Substitutions in a nanobody directed at a Bifidobacterium RelE family toxin

The starting design is a 124-residue nanobody that sits mainly against a helical face of its target, the RelE family toxin of a Bifidobacterium toxin-antitoxin system. All structures and outcomes here come from computational prediction, and no affinity has been measured.

Target sequence: MKRFSLNFYSSEDGLKPIEIFLDNISDRKLLAKILRDFSLLEDFGNKLRSSHSKYLRGGIFELRSKQSTNIVRCFYFFQHDNQIILTHGIVKKQNAVPAEEIVKAMNYKTDWEKRNR

Starting nanobody: QVQLQESGGGLVQTGGSLRLSCKASGRTSNLFGDAWSRQAPGKQREFVASIYGNFRLRYYSGSVKGRFTVSRDNAKETVYLQMNDLKPEDSAVYYCAALEYSPDDDDDDDYEYWGRGTQVTVSS

Predicted structure:
């Protein structure tokens, strides 16, 4: 079975917004759940069940992780060679993802693609 | 069932180095990570380091960041903890864990398997 490779978006300066987000999560159980879900995404890719993954727009998907009442949404896109690129995450209880977060993810995608053709 | 055996502990002087190993047996294909924790006498067990995903995602407690490195050798089914610049406060029993997701979609029932521990003592 062909596997995906999960990588983190990095800016030209080497900053990785998803790492900054993860470093700010103090709840050990929530962090472990997010990282488990990264592993599921890496194993299943585009076949990940809709309870964990949802297409948004502009090529951006969300990965949903839940621990107790906390809901984390991490944004990602697919790239050639079966790569999955995680851009950033947010903690939101609302059903709708703020439009600004989708735009941010799309900007990261455009930047990544210009530098990693 | 996963069984874990730590090794590499011992007595070392302040500023010294040790490498801990954790060999797994009975491992399933559901592995999403490995972790190290430690417990000093009279204290709660505390997180030390973990390695996740394709074993590229590494996390460290603030007290060990920059001094300790976690890694995994898939061929040997072994996780390592390289400990440099050791201090007396690093003295503890070190435990390793294998982290596996449950076979179903139940988010609350992931499995953690822990070893018996190996003693690290750092002399002043």
């Amino acid at each position: 079975m062909k596997r995906f490779s999960l990588n983190f978006y990095s800016s030209e300066d080497g900053l990785k917004p998803i790492e900054i987000f993860l470093d700010n999560i103090s709840d050990r159980k929530l962090l472990a759940k997010i990282l488990r879900d990264f592993s599921l995404l890496e194993d299943f890719g585009n076949k990940l069940r809709s309870s964990h993954s949802k297409y948004l727009r502009g090529g951006i998907f969300e990965l949903r992780s839940k621990q107790s009442t906390n809901i984390v949404r991490c944004f990602y896109f697919f790239q050639h060679d079966n790569q999955i690129i995680l851009t950033h995450g947010i903690v939101k209880k609302q059903n709708a993802v703020p439009a600004e977060e989708i735009v941010k993810a799309m900007n990261y995608k455009t930047d990544w693609e210009k530098r990693n053709r | 069932q996963v069984q874990l055996q730590e090794s590499g502990g011992g007595l070392v002087q302040t500023g010294g180095s040790l490498r801990l190993s954790c060999k797994a047996s009975g491992r399933t294909s559901n592995l999403f990570g490995d972790a190290w924790s430690r417990q000093a006498p009279g204290k709660q067990r505390e997180f030390v380091a973990s390695i996740y995903g394709n074993f590229r995602l590494r996390y460290y407690s603030g007290s060990v960041k920059g001094r300790f490195t976690v890694s995994r050798d898939n061929a040997k089914e072994t996780v390592y903890l390289q400990m440099n610049d050791l201090k007396p406060e690093d003295s503890a029993v070190y435990y390793c864990a294998a982290l596996e997701y449950s076979p179903d979609d139940d988010d609350d029932d992931d499995y953690e398997y822990w070893g018996r521990g190996t003693q690290v003592t750092v002399s002043s």

Residues are numbered sequentially along each chain, without an antibody numbering scheme. In CDR2, Tyr52 and Leu57 rest on the target's Leu35 and Phe8, while Asn54 hydrogen-bonds to its Glu42 and Arg56 forms a salt bridge there. Phe32 of CDR1 lies against target Arg36, and framework Phe47 against Arg28. From CDR3, Tyr101 covers the target's Arg36 and Leu40 and hydrogen-bonds to Asp43, while Asp105 and Asp110 pair with Arg49 and Arg36, respectively. Each round modifies the best design so far, which I call the parent sequence.

In the first round, the Tyr101→Ile variant shows far poorer predicted binding. Isoleucine lacks both the broad ring that covers target Arg36 and Leu40 and the hydroxyl that reaches Asp43. The variant has no reliable bound position, which suggests that the starting design leans heavily on this tyrosine.

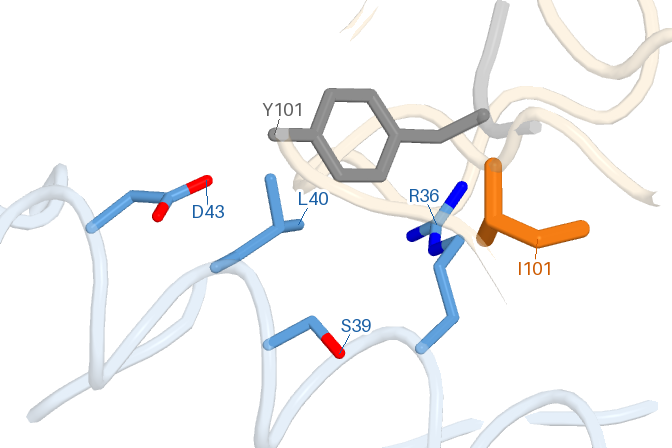
Tyr101→Ile laid onto the earlier design's pose, with the old side chain gray, the new one orange, and target Arg36, Ser39, Leu40 and Asp43 blue. Dashes in these pictures mark polar contacts in a single prediction; the text counts only contacts that most of the models share.

Carrying Arg56→Tyr, the modelled complex appears more stable than that of the parent sequence. The salt bridge to target Glu42 disappears, the tyrosine finds no lasting partner, and the nanobody's Asn54 stops packing against Glu42. These contacts do not explain the gain, although the salt bridge is evidently dispensable. Tyr56 is carried forward.

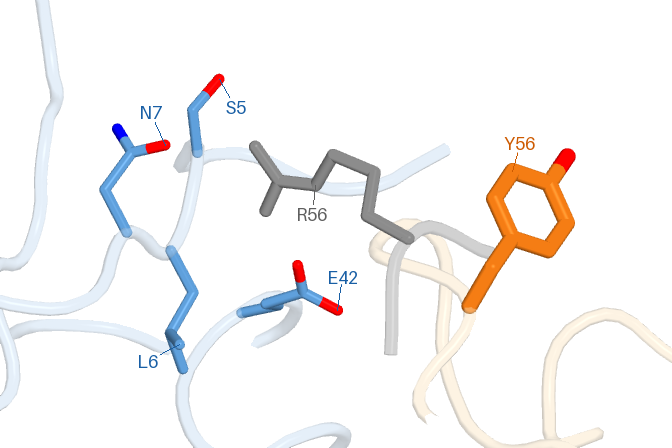
Arg56→Tyr with target Ser5, Leu6, Asn7 and Glu42.

Predicted affinity for Tyr59→Phe is improved. This CDR2 tyrosine lies on the target's Leu31 and Leu35, and phenylalanine keeps those contacts while adding Leu22. A hydroxyl is costly to bury without a hydrogen-bonding partner, so the plain ring probably suits this leucine patch better. Phe59 joins Tyr56 in the parent sequence.

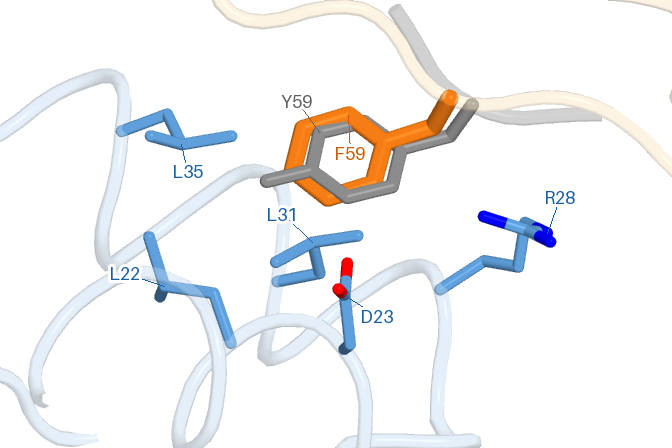
Tyr59→Phe with target Leu22, Asp23, Arg28, Leu31 and Leu35.

On this background, the Tyr101→Ile variant shows much poorer computed binding. The nanobody shifts, and the isoleucine lands on target Ala32, Lys33 and Arg36, giving up Leu40 and the hydrogen bond to Asp43. Its Glu112 gains a salt bridge to target Arg28, but Phe55, Leu57 and Asp110 lose their packing on Phe8, Glu19 and Arg36, respectively. Here the tyrosine seems to hold the whole interface in register, and it stays.

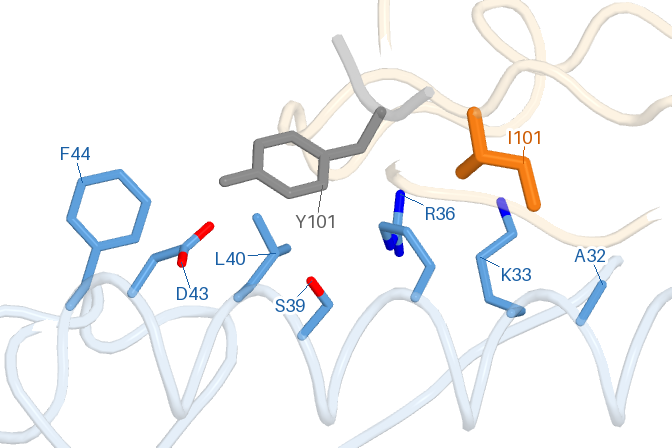
Tyr101→Ile with target Ala32, Lys33, Arg36, Ser39, Leu40, Asp43 and Phe44.

With Asp105→Pro, the predicted complex appears less stable than the parent's. The aspartate's salt bridge to target Arg49 gives way to proline packing on Phe44 and a backbone hydrogen bond to His52. Further along CDR3, Asp106 comes against Arg49 and the backbone of Asp107 bonds to Arg36. The new contacts bring no net benefit, perhaps because proline restricts the shapes this loop can take.

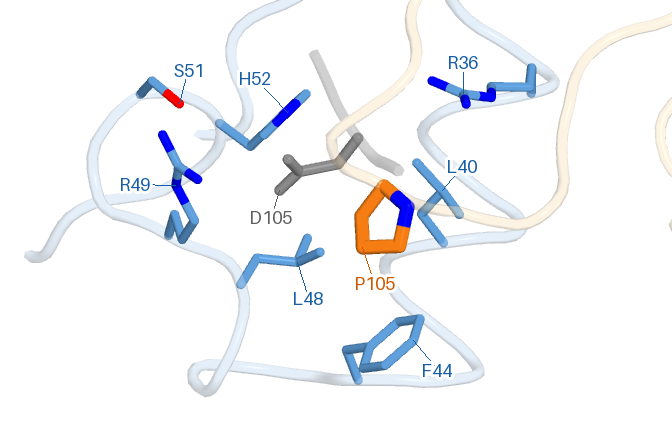
Asp105→Pro with target Arg36, Leu40, Phe44, Arg49, Ser51 and His52.

Predicted affinity for Phe32→Asp is severely compromised. The phenylalanine lies against target Arg36, and although an aspartate could in principle pair with that arginine, no dependable complex emerges. The site probably needs a nonpolar surface, which a short, charged side chain cannot supply.

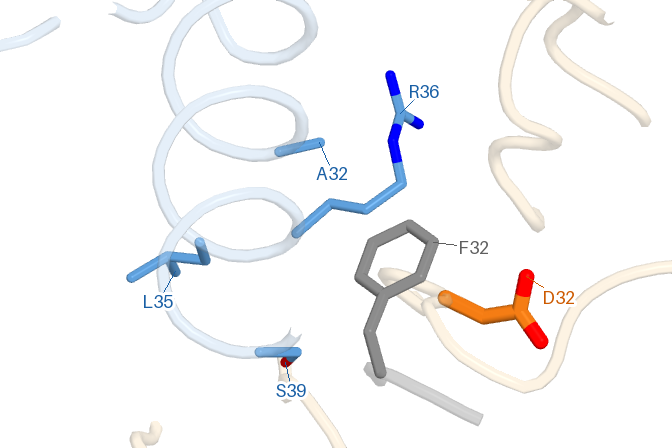
Phe32→Asp with target Ala32, Leu35, Arg36 and Ser39.

The Asp105→Ser variant shows essentially unchanged predicted binding and is not adopted. Like proline, serine gives up the salt bridge to target Arg49, and the same backbone hydrogen bonds appear, from position 105 to His52 and from Asp107 to Arg36. Losing the charge is therefore affordable, and the earlier penalty more likely belongs to proline itself.

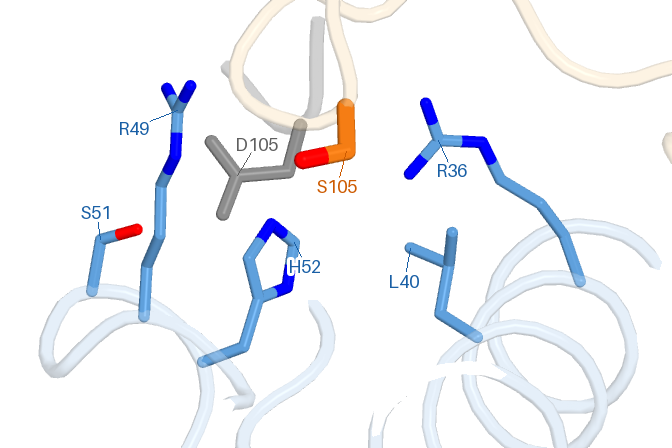
Asp105→Ser with target Arg36, Leu40, Arg49, Ser51 and His52.

Carrying Phe32→Tyr, the complex appears less stable in the model than that of the parent sequence. The ring still meets target Arg36, but the nanobody's Tyr52 loses contact with target Ala32. The added hydroxyl may crowd this area or sit poorly in it. Taken with the aspartate result, this suggests that position 32 prefers a wholly nonpolar side chain.

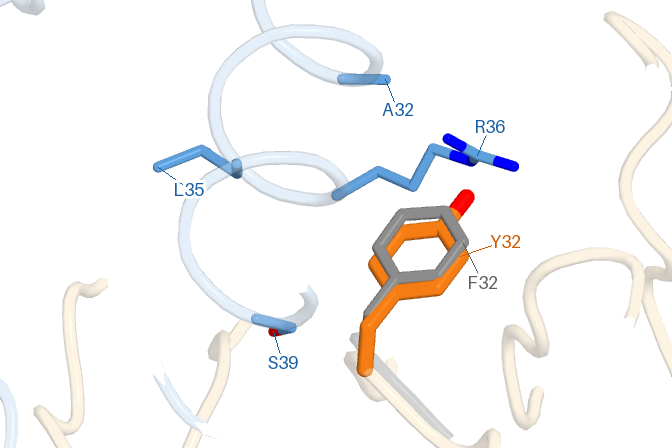
Phe32→Tyr with target Ala32, Leu35, Arg36 and Ser39.

Computed affinity for Asn54→Arg is greatly improved. By this stage the asparagine only grazes target Glu42, whereas arginine extends along Ser39 and forms salt bridges with both Glu42 and Asp43. Nearby, the nanobody's Phe32 gains contact with Leu35 and Phe55 with Ser39, although Phe59 leaves Leu35. Length and positive charge together probably let the arginine engage this acidic end of the helix. Arg54 enters the parent sequence alongside Tyr56 and Phe59.

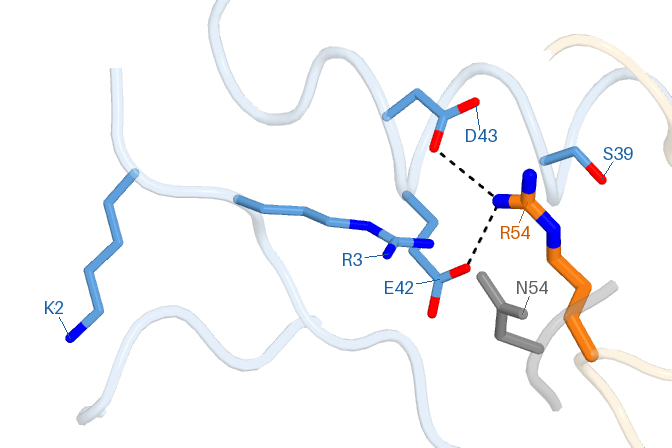
Asn54→Arg with target Lys2, Arg3, Ser39, Glu42 and Asp43.

The Asp110→Phe variant shows far poorer modelled binding. In the current parent, Asp110 no longer has a persistent target contact. The phenylalanine settles on target Lys29 and the nanobody moves, bringing Tyr101 to Lys29 and Ala32, and Phe59 to Asp23. Meanwhile Phe32 loses the target's Leu35 and Arg36, and Phe55 loses Phe8. The new ring seems to favor a different placement at the expense of the central packing.

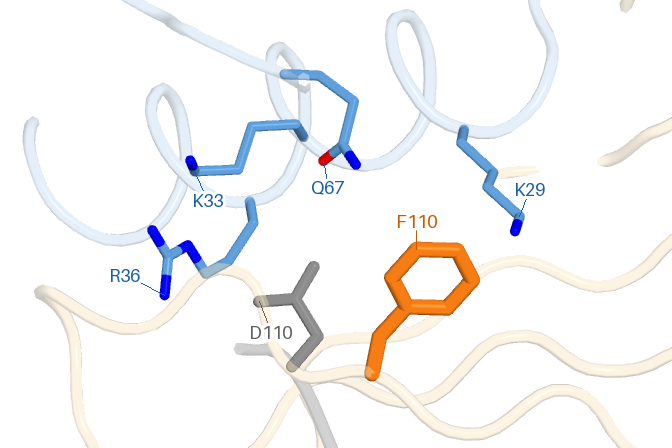
Asp110→Phe with target Lys29, Lys33, Arg36 and Gln67.

With Tyr101→Pro, the predicted complex appears much less stable than the parent's, and no convincing bound arrangement is found. The tyrosine now spans target Arg36, Ser39 and Leu40 and still bonds to Asp43. Proline offers little of that reach and also constrains the backbone, so it may disturb CDR3 as well as remove contacts.

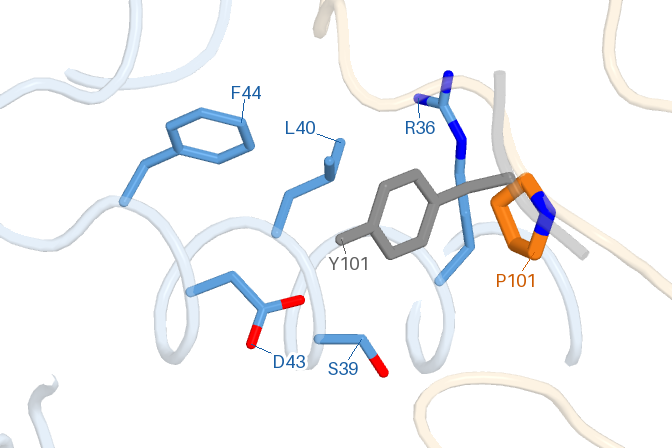
Tyr101→Pro laid onto the earlier design's pose, with target Arg36, Ser39, Leu40, Asp43 and Phe44.

Predicted affinity for Leu99→Lys is badly compromised. Leu99 makes no steady contact with the target, yet the lysine variant has no well-defined docking position, so lost direct contacts cannot be the explanation. The leucine may support the base of CDR3, or a positive charge may be unwelcome near target Arg36.

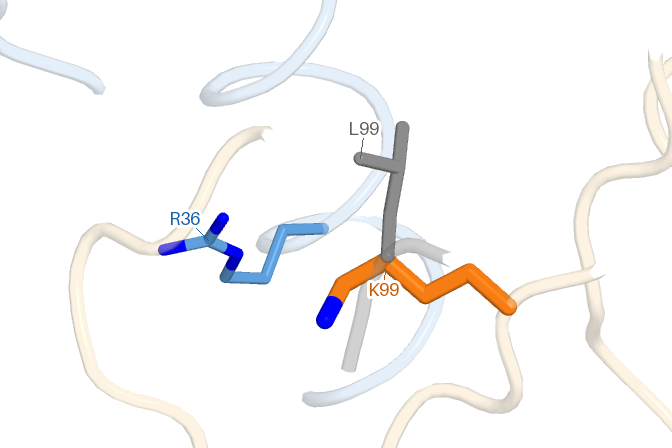
Leu99→Lys with target Arg36.

The Leu57→Gly variant shows much poorer predicted binding. Leucine rests on target Phe8 and Glu19, and glycine holds on to neither. The damage spreads, as the nanobody's Phe32 and Phe55 both leave Leu35 and Arg54 leaves Ser39. Removing the side chain probably opens a gap and loosens CDR2.

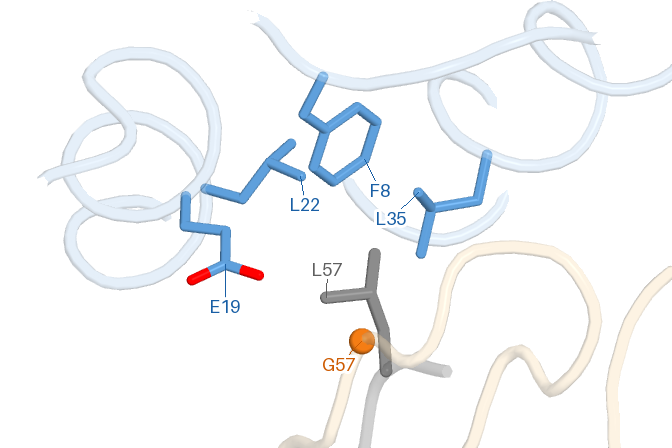
Leu57→Gly with target Phe8, Glu19, Leu22 and Leu35.

Carrying Tyr101→Ile, now together with Arg54, the modelled complex appears about as stable as that of the parent sequence. Isoleucine keeps only target Leu40 among the tyrosine's partners, while the backbone of neighboring Ser102 gains a hydrogen bond to Arg36. Arg54 is the only difference from the previous test of this substitution, so its hold on Glu42 and Asp43 plausibly makes the tyrosine less critical. With no advantage to the change, Tyr101 remains.

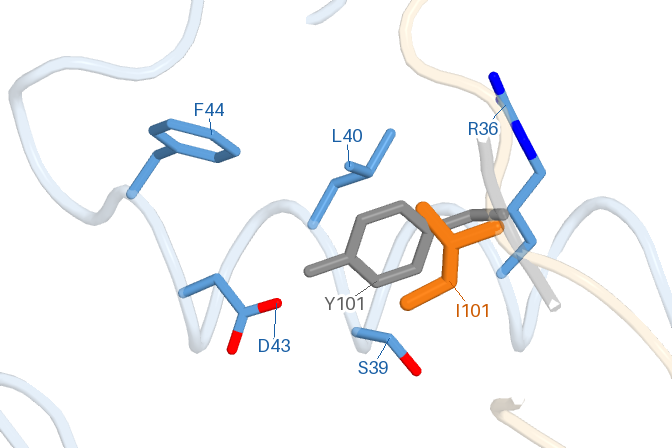
Tyr101→Ile with target Arg36, Ser39, Leu40, Asp43 and Phe44.

Computed affinity for Asp110→Glu is compromised. Where the aspartate has no steady partner, the longer glutamate just brushes target Lys33, and the nanobody's Asp108 gains packing on Lys33 and a salt bridge to Arg36. The contacts give no clear reason for the decline. Since phenylalanine also fares badly, the short aspartate may simply fit this loop best.

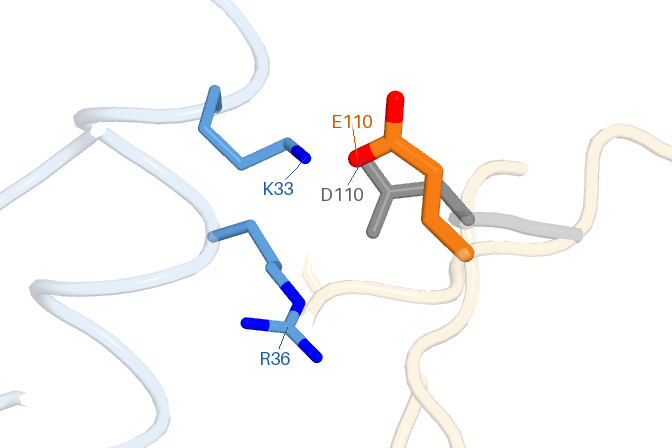
Asp110→Glu with target Lys33 and Arg36.

The Asp34→Met variant shows far poorer predicted binding. Neither side chain at this CDR1 position engages the target. Nevertheless, the nanobody's Arg54 and Phe55 lose target Ser39 and Phe55 also loses Phe8, while Phe59 regains Leu35. The effect looks indirect, as though Asp34 helps position the binding loops.

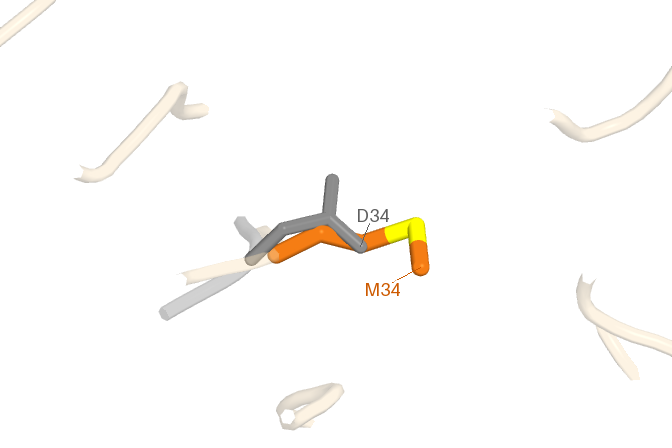
Asp34→Met, with no target residue close enough to be drawn.

The best design overall carries Asn54→Arg/Arg56→Tyr/Tyr59→Phe, all in CDR2. It is predicted to bind far better than the starting nanobody, and its interface is modelled with confidence.

Final nanobody: QVQLQESGGGLVQTGGSLRLSCKASGRTSNLFGDAWSRQAPGKQREFVASIYGRFYLRFYSGSVKGRFTVSRDNAKETVYLQMNDLKPEDSAVYYCAALEYSPDDDDDDDYEYWGRGTQVTVSS

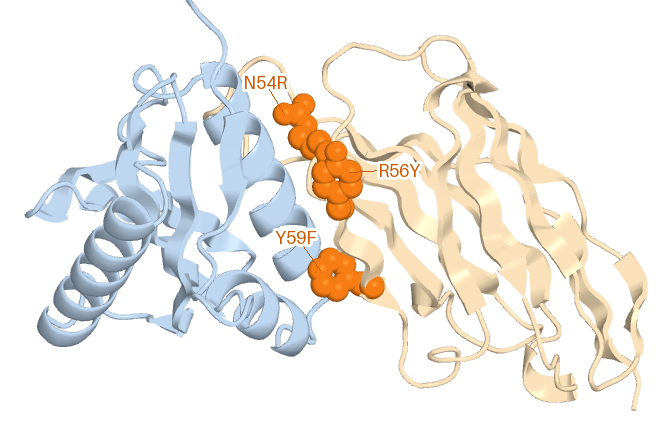
The whole final complex, with the target pale blue, the nanobody pale orange, and side chains that differ from the start as orange spheres.

Against this target, the predictions favor broad nonpolar packing with a well-placed positive charge at its edge. The nanobody's Phe32, Tyr52 and Phe55 gather around target Leu35, with Phe55 also covering Leu6, Phe8, Phe38 and Ser39. Leu57 rests on Phe8 and Glu19, Phe59 on Leu22 and Leu31, and Phe47 on Arg28. Positions 32 and 59 do better with phenylalanine than tyrosine, and position 57 needs hydrophobic bulk. The target's acidic pair, Glu42 and Asp43, is best met by arginine at 54, while position 56 does better with tyrosine despite making no steady contact.

In CDR3, tyrosine is the safest choice at 101, spanning target Arg36, Ser39 and Leu40 and bonding to Asp43, with isoleucine tolerated only once Arg54 is present. The nanobody's Asp106 pairs with target Arg49 and bonds to Ser51, and Asp108 pairs with Lys33, while position 105 can do without its charge. The predictions argue against proline at 101 or 105, glycine at 57 and polar groups at 32. They also favor leaving the nanobody's Asp34, Leu99 and Asp110 alone, since every replacement tried there weakens predicted binding even though none of them steadily touches the target in the final design.